# Designing an antibody Fv against a peptidyl-prolyl cis-trans isomerase

Target, a eukaryotic peptidyl-prolyl cis-trans isomerase: MFGPTATASHVLVKDRARAEALKAEIEADVAGGAPLRAKFARVAEQHSTCPSAKKGGELGAFKPGQMVKEFDAVVFSGEIGAVLGPVDTQFGSHLILVTDREEAKK

Starting Fv, numbered sequentially along each chain: VH: EVQLLESGGGLVQPGGSLRLSCAASGFSVGTSSMSWVRQAPGKGLEWVSAIFYGLPPPYYADSVKGRFTISRDNSKNTLYLQMNSLRDEDTAVYYCAKLIVKDGHRWFPDWGQGTLVTVSS VL: DIQMTQSPSSLSASVGDRVTITCQASQDIDDNLNWYQQRPGKAPKLLIFEASKLHTGVPSRFSGSGSGTDFTFTISSLQPEDIATYYCQQGYTMSFTFGQGTKLEIK

Predicted complex (target, then binder):
């Protein structure tokens, strides 16, 4: 009856090169002991062009098909708790953090 | 030919509610990014809200967040703006606009003629 | 939010004059700057997008330039029908902002 859902945050920047630089920054700081969710949120607040930047990049929960195809594919198959991307869309380039994913319910 | 026609404006008291409609033709609202932009009498343009195709949820200017809701009915090819808890400062002409998003750039190529909302005691 | 500041807020010029309007962003917006014309009593009309690209059907006397924080809009030879208020708008963030407008009158 109910389909799967995913909860994700993103950082949206103008191009892939900037997204890759921010991904490297996040991964380096996390390797040095920074909490991933806090670091991702700070990078979103500082750099994202999406209004979700004010909420640390939070997009909330959504179902398959609600996002553009490229984003949707990454969110529903990607590793929870990893910095995913960059993913290129008409909006620019995205880094994505999946924080929760619920499978379909009966 | 792209056409946008706003309706539903009128006189309302502070604290009241009003729903604006924007009937579109020449393109599909359901696969397009769309926006509301307002202009108070004698003032400049102020962005109000947008739906971005493929990037939910909808987005709102801080001045209207929590009071206004943008939505659409794809079967009627119509965009809506539900306005609640209206204030004197919400008095404006409300424009419906098509929003183009391409390669990280964003602009408004098509606008309706607007509908006037007056919030007055 | 990105603040957009236009200069001047109003001006008068004669038919045939070159008119220049400037727009300054509070941060670097690359080339994500658009220009609109709003004639009295009418809806806004897109003239220029991506700082310098002319929208379809816009006369070639209109032009735009700039990147980063400083942008210029030019009418090379002012015509009587150009009486309007002109607005810049940043499209860099999805929380769009407009300049305050420049009211242009013909002497």

All structures and outcomes here were computed, and none was confirmed by experiment.

## Candidate 1

Heavy-chain Leu55Tyr + light-chain Ser95Thr brought a large predicted loss of affinity against the starting design, which remained the running best. Leu55 in CDR-H2 had rested against target His10 and Phe91, while Ser95 in CDR-L3 grazed target Pro51. The variant could not be placed reliably, leaving the cause open.

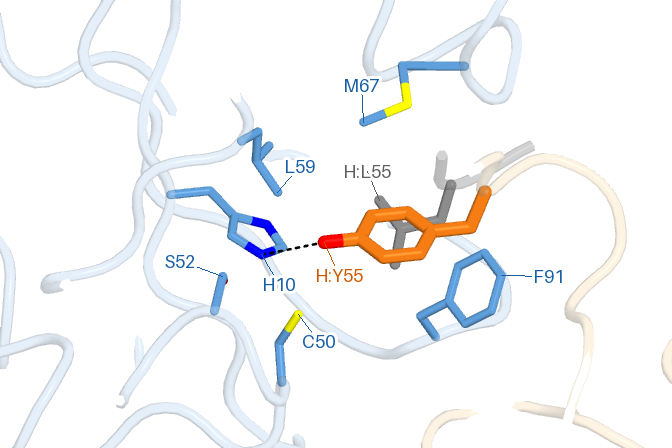
Heavy-chain Leu55Tyr, with the old side chain in gray, the new in orange, and target residues including His10, Met67 and Phe91 in blue. Each close-up shows one of several predicted models, with close polar atoms joined by dashes; the discussion ignores those that don't recur across predictions.

## Candidate 2

With heavy-chain Tyr53Met + Lys102Leu, predicted affinity fell steeply. Tyr53 in CDR-H2 had only skimmed target Val68, Gln90 and Phe91, and Lys102 in CDR-H3 only Gln90. Such marginal contacts did not explain the loss, and no dependable binding geometry emerged.

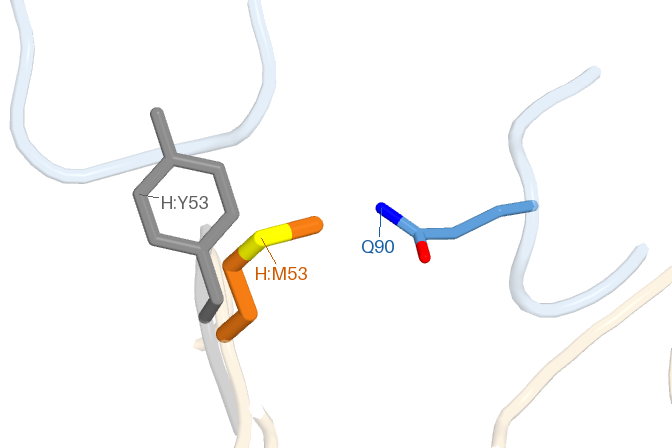
Heavy-chain Tyr53Met beside target Gln90.

## Candidate 3

Heavy-chain Leu55Thr + Tyr59Leu was expected to reduce affinity greatly. Both mutations shrank CDR-H2 side chains, Leu55 against target His10 and Phe91, and Tyr59 against target Cys50 and Pro51. Less nonpolar coverage was a plausible cause, though the variant's placement was uncertain.

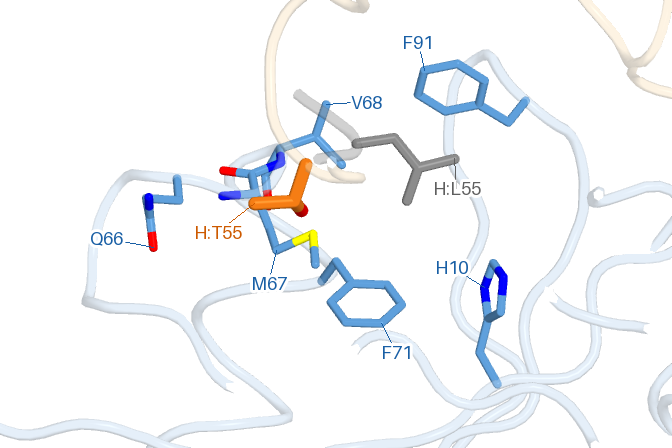
Heavy-chain Leu55Thr laid onto the earlier design's pose, near target His10, Met67 and Phe91.

## Candidate 4

Heavy-chain Tyr53Glu + Leu55Ile gave a predicted loss. Glutamate introduced charge where tyrosine had bordered target Val68 and Phe91, and isoleucine moved the branch of the side chain that had met target His10. Either might have mattered, but no trustworthy complex was obtained.

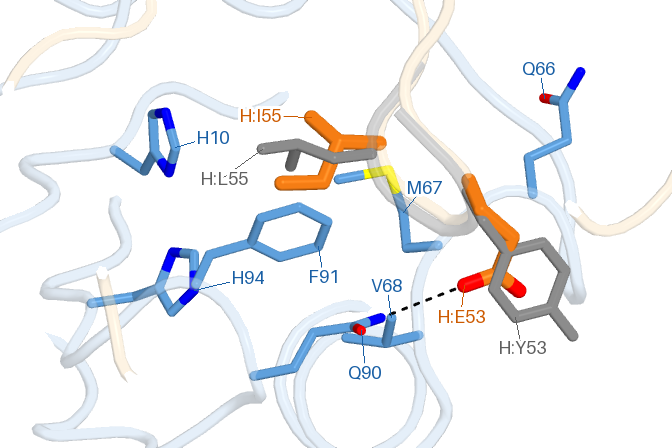
Heavy-chain Tyr53Glu + Leu55Ile among target His10, Val68, Gln90 and Phe91.

## Candidate 5

Predicted affinity fell with heavy-chain Phe52Leu + Leu55Phe. In CDR-H2, Leu52 kept the contact with target Phe91, while Phe55 reached beyond target His10 and Phe91 to Leu59, Met67, Phe71 and His94. Filling more of this largely hydrophobic pocket was not enough, perhaps because the ring fitted poorly or the aromatic at 52 was missed.

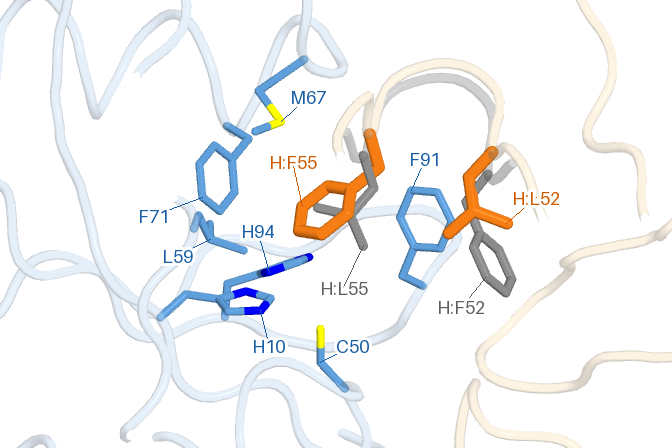
Heavy-chain Phe52Leu + Leu55Phe with target His10, Leu59, Met67, Phe71, Phe91 and His94.

## Candidate 6

A large predicted loss followed heavy-chain Leu55Phe + light-chain Tyr92Arg. Besides enlarging the pocket residue, this pair replaced a CDR-L3 ring lying against target Thr49 with a flexible cation. The complex was too uncertain to show which mattered.

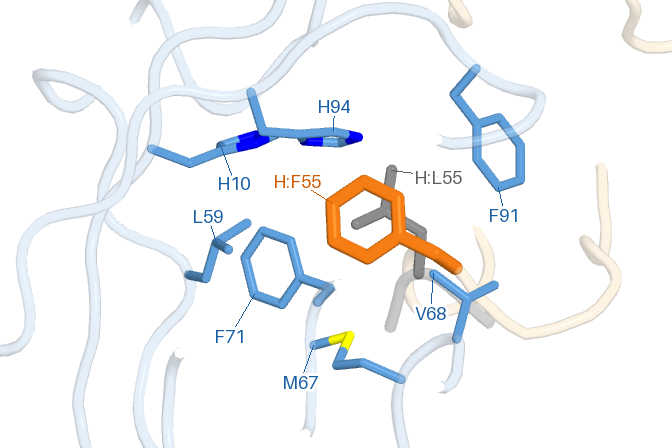
Heavy-chain Leu55Phe amid target His10, Met67, Phe71 and Phe91.

## Candidate 7

Light-chain Thr93Arg + Ser95Leu produced a large predicted gain and became the running best. Arg93 met target Thr49 as threonine had, while Leu95 lay firmly against target Pro51, which serine had only grazed. Light-chain Met94 lost contact with target Cys50. Leucine's nonpolar surface suits a proline ring and may explain the gain, although neither mutation was tested alone.

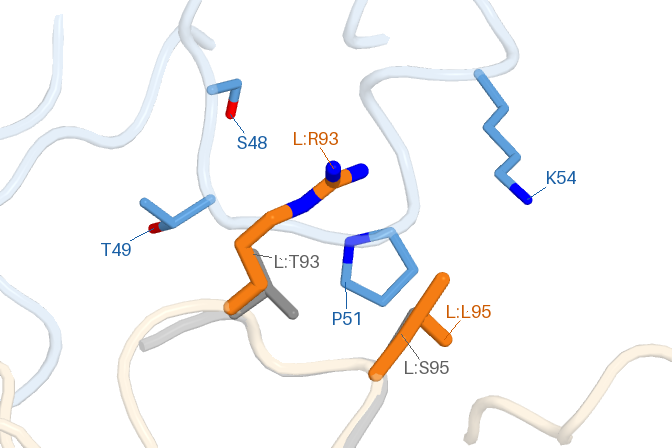
Light-chain Thr93Arg + Ser95Leu beside target Thr49, Pro51 and Lys54.

## Candidate 8

Heavy-chain Arg106Ile + light-chain Arg93Thr was expected to enhance affinity further and became the running best. Ile106 in CDR-H3 gave up arginine's hydrogen bond to the target Phe91 backbone and made no lasting contact. The restored Thr93 still met target Thr49.

Target Lys14 changed partners, losing its salt bridge to light-chain Asp30 but gaining hydrogen bonds to the backbones of heavy-chain Gly104 and light-chain Tyr92, whose residue also leaned against it. The benefit may therefore have been indirect.

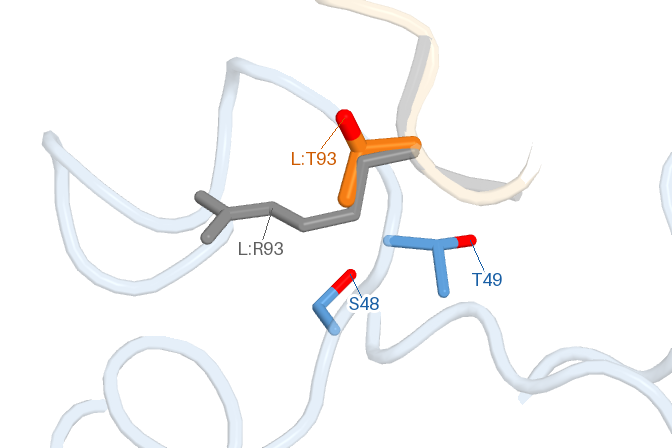
Light-chain Arg93Thr next to target Ser48 and Thr49.

## Candidate 9

With heavy-chain Tyr59Met + light-chain Met94Leu, predicted affinity fell. Met59 held target Pro51 but released Cys50 and Ser52. Leu94 kept its backbone hydrogen bond to target Thr49 but no longer reached Leu12 or Phe91, suggesting that methionine's length was useful. Heavy-chain Leu55 also lost target His10, and heavy-chain Asp103 its bond to target Gln90.

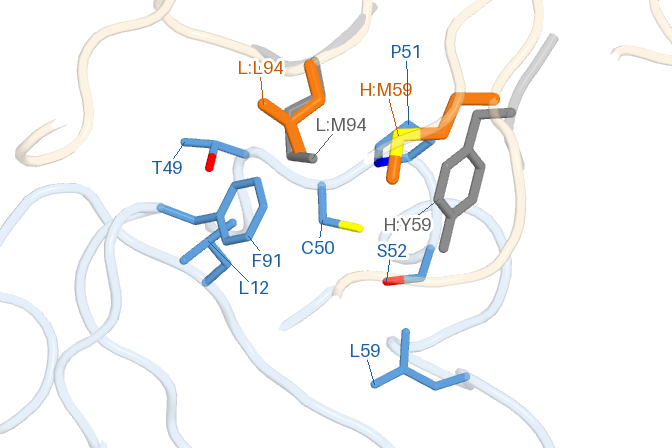
Heavy-chain Tyr59Met + light-chain Met94Leu around target Leu12, Cys50, Pro51 and Phe91.

## Candidate 10

Heavy-chain Leu55Phe + Pro56Leu led to a large predicted loss. Pro56 had sat against target Gln66 and Met67. Removing its rigid ring while enlarging its neighbour may have distorted CDR-H2, but the variant had no reliable placement.

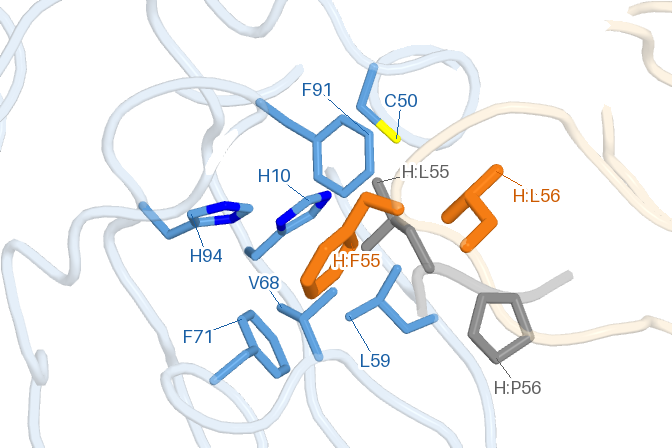
Heavy-chain Leu55Phe + Pro56Leu near target His10, Leu59, Val68 and Phe91.

## Candidate 11

Light-chain Tyr92Phe + Leu95Phe was expected to reduce affinity. Phe92 preserved tyrosine's contacts with target Lys14 and Thr49, and Phe95 extended from target Pro51 to Lys54. Light-chain Asp30 lost a salt bridge to target Arg18, but the contacts offered no firm explanation.

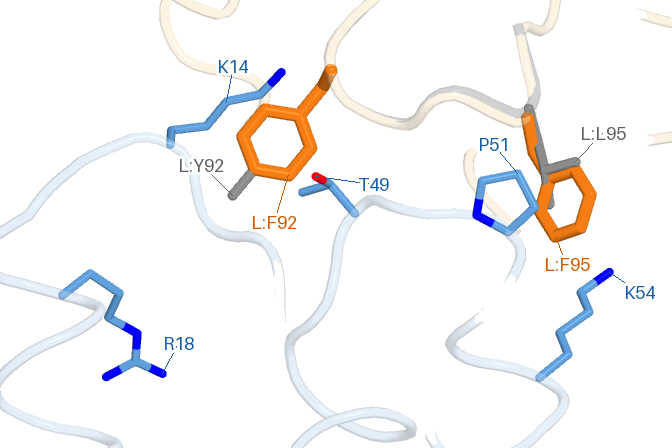
Light-chain Tyr92Phe + Leu95Phe with target Lys14, Arg18, Thr49, Pro51 and Lys54.

## Candidate 12

Predicted affinity dropped sharply with heavy-chain Gly54Ser + light-chain Leu95Val. Gly54 in CDR-H2 had formed a backbone hydrogen bond with target Val68. Serine may have restricted that loop, and valine may have been too short for target Pro51, but the complex was too uncertain to tell.

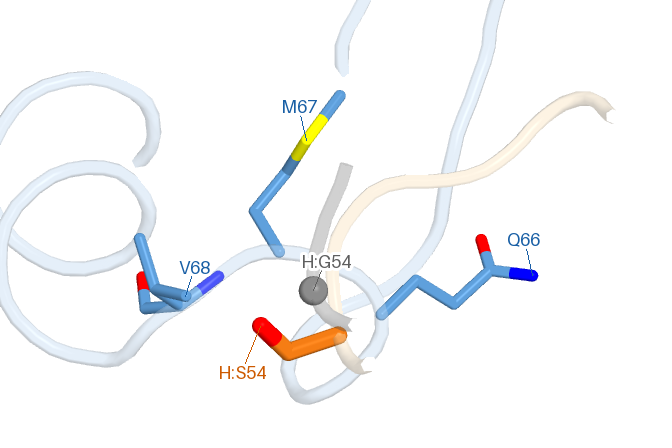
Heavy-chain Gly54Ser laid onto the earlier design's pose, beside target Gln66, Met67 and Val68.

## Candidate 13

Heavy-chain Asp103Asn + light-chain Leu95Tyr gave a predicted loss. Asn103 in CDR-H3 only brushed target Gln90, without aspartate's backbone hydrogen bond. Tyr95 kept target Pro51 and added packing and a hydrogen bond with Lys54, yet these extra contacts did not rescue the pair.

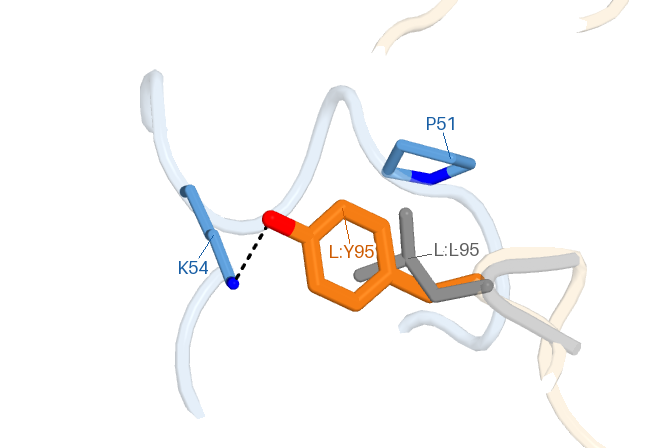
Light-chain Leu95Tyr against target Pro51 and Lys54.

## Candidate 14

Predicted affinity rose with heavy-chain Tyr59Phe + Gly104Ala, the new running best. Phe59 retained target Cys50 and Pro51 while releasing Ser52. Ala104 in CDR-H3 kept glycine's backbone hydrogen bonds to target Lys14 and Gln90 and added packing against Lys14. Its methyl group may have filled a gap or steadied the loop, though the mutations were not separated.

Heavy-chain Leu55 gained target Met67, and light-chain Leu95 gained target Lys54. These contacts were lost: heavy-chain Asp103 with target Gln90, light-chain Asp30 with target Arg18, and light-chain Met94 with target Cys50.

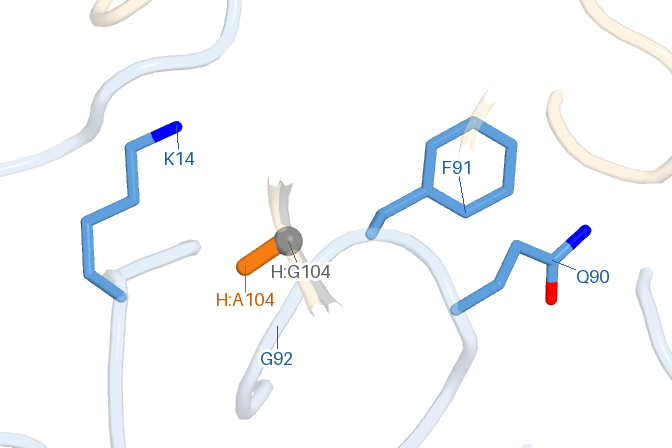
Heavy-chain Gly104Ala near target Lys14, Gln90 and Phe91.

## Candidate 15

Heavy-chain Pro56Val + Phe59Tyr brought a large predicted loss. The Fv adopted a different pose, with Val56 leaving target Gln66 and Met67 to skim Cys50, Ser52 and Leu59. Tyr59 left target Cys50 and Pro51, merely brushing Glu58 and Leu59. Since tyrosine had suited the earlier pose, losing proline seemed the likelier cause.

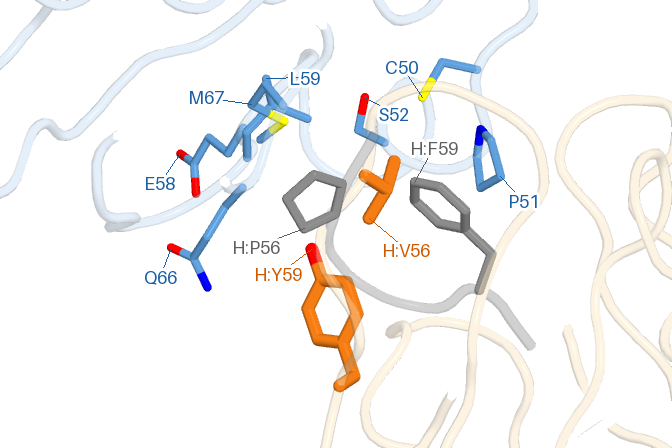
Heavy-chain Pro56Val + Phe59Tyr with target Cys50, Pro51, Leu59, Gln66 and Met67.

## Candidate 16

Heavy-chain Tyr53Phe + Gly54Asp was expected to reduce affinity. Phe53 lost tyrosine's faint contacts, while Asp54 kept the backbone bond to target Val68 and pressed against that nonpolar residue. Heavy-chain Leu55 and Pro57 lost target Met67 and Leu59 respectively, and light-chain Met94 lost target Leu12. This loosened packing apparently outweighed new bonds from light-chain Asp30 and Tyr92 to target Arg18.

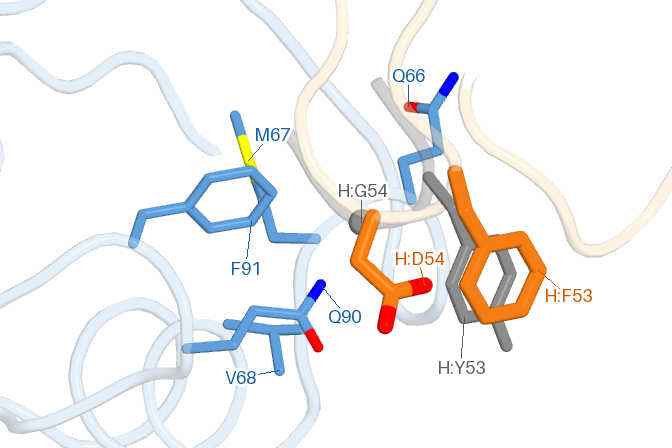
Heavy-chain Tyr53Phe + Gly54Asp near target Met67, Val68 and Phe91.

## Candidate 17

A predicted loss accompanied heavy-chain Gly54Pro + Pro57Leu. Proline, which has no amide hydrogen, traded the backbone bond to target Val68 for packing against Met67 and Val68. Leu57 only grazed target Leu59, where proline had sat snugly. Again light-chain Met94 lost target Leu12 while light-chain Asp30 and Tyr92 engaged target Arg18.

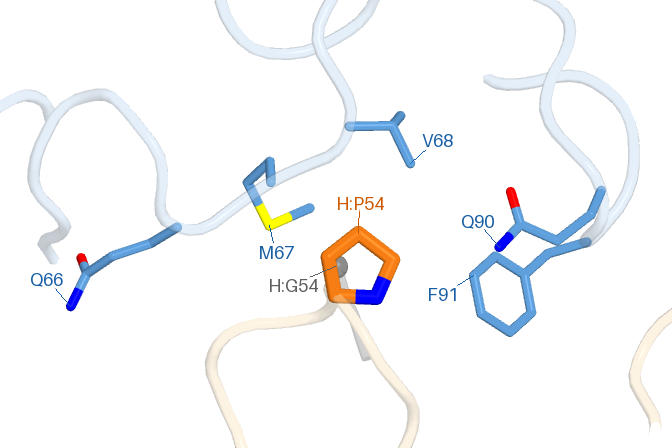
Heavy-chain Gly54Pro beside target Gln66, Met67 and Val68.

## Candidate 18

With heavy-chain Leu55Phe + light-chain Asn32Lys, predicted affinity fell greatly. Phe55 added target Cys50 and Leu59 to leucine's contacts. Lys32 in CDR-L1 lost asparagine's slight contact with target Lys14, possibly through charge repulsion. Heavy-chain Pro57 lost target Leu59, light-chain Leu95 lost target Lys54, and light-chain Met94 exchanged target Leu12 for Cys50.

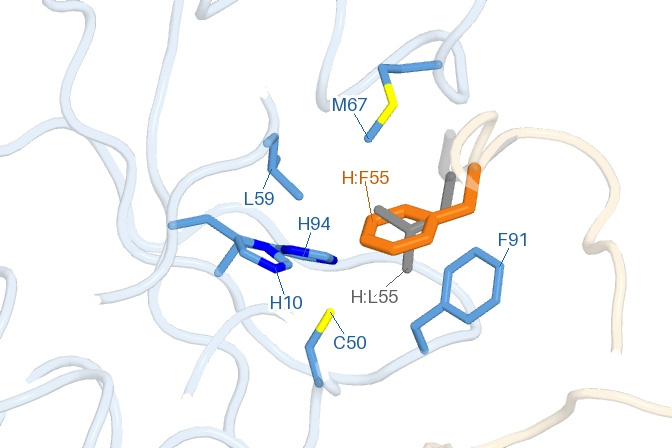
Heavy-chain Leu55Phe among target His10, Cys50, Leu59, Met67 and Phe91.

## The final design

Candidate 14 was the best overall, with a confidently modelled interface and a large predicted gain over the start. It carried heavy-chain Tyr59Phe + Gly104Ala + Arg106Ile and light-chain Ser95Leu.

Final sequence: VH: EVQLLESGGGLVQPGGSLRLSCAASGFSVGTSSMSWVRQAPGKGLEWVSAIFYGLPPPFYADSVKGRFTISRDNSKNTLYLQMNSLRDEDTAVYYCAKLIVKDAHIWFPDWGQGTLVTVSS VL: DIQMTQSPSSLSASVGDRVTITCQASQDIDDNLNWYQQRPGKAPKLLIFEASKLHTGVPSRFSGSGSGTDFTFTISSLQPEDIATYYCQQGYTMLFTFGQGTKLEIK

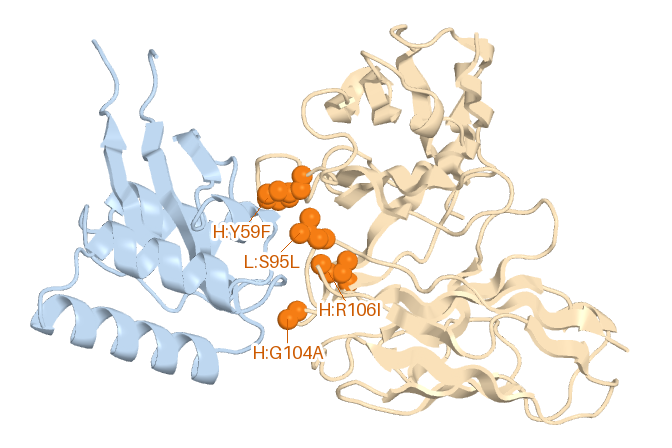
The final complex, with the target in pale blue, the binder in pale orange and side chains differing from the start as orange spheres.

## What this target wants

The predictions favored moderate nonpolar bulk and preserved loop shape, although every candidate paired mutations, so individual preferences are inferences.

Around target His10, Met67 and Phe91, they favored heavy-chain leucine at 55, supported by Phe52 and Val101. Heavy-chain Gly54 bonded to the target Val68 backbone, with Pro56 covering target Gln66 and Met67 and Pro57 covering target Leu59.

Target Pro51 suited an aromatic at heavy-chain 59 and leucine at light-chain 95. The long light-chain Met94 also reached target Leu12 and Phe91 while bonding to the Thr49 backbone. Target Lys14 was held by the backbones of light-chain Gly91 and Tyr92 and the small heavy-chain Ala104, which also bonded to target Gln90. Acidic framework residues, heavy-chain Asp62 and light-chain Asp1, paired with target Lys54.

The predictions disfavored pairs that replaced heavy-chain residues 52 to 57, put aromatics at light-chain 95, or added positive charge at light-chain 32 or 92 near target Lys14. Extra contacts alone were a poor guide, since every candidate with heavy-chain Phe55 lost predicted affinity, even when the ring filled more of the pocket.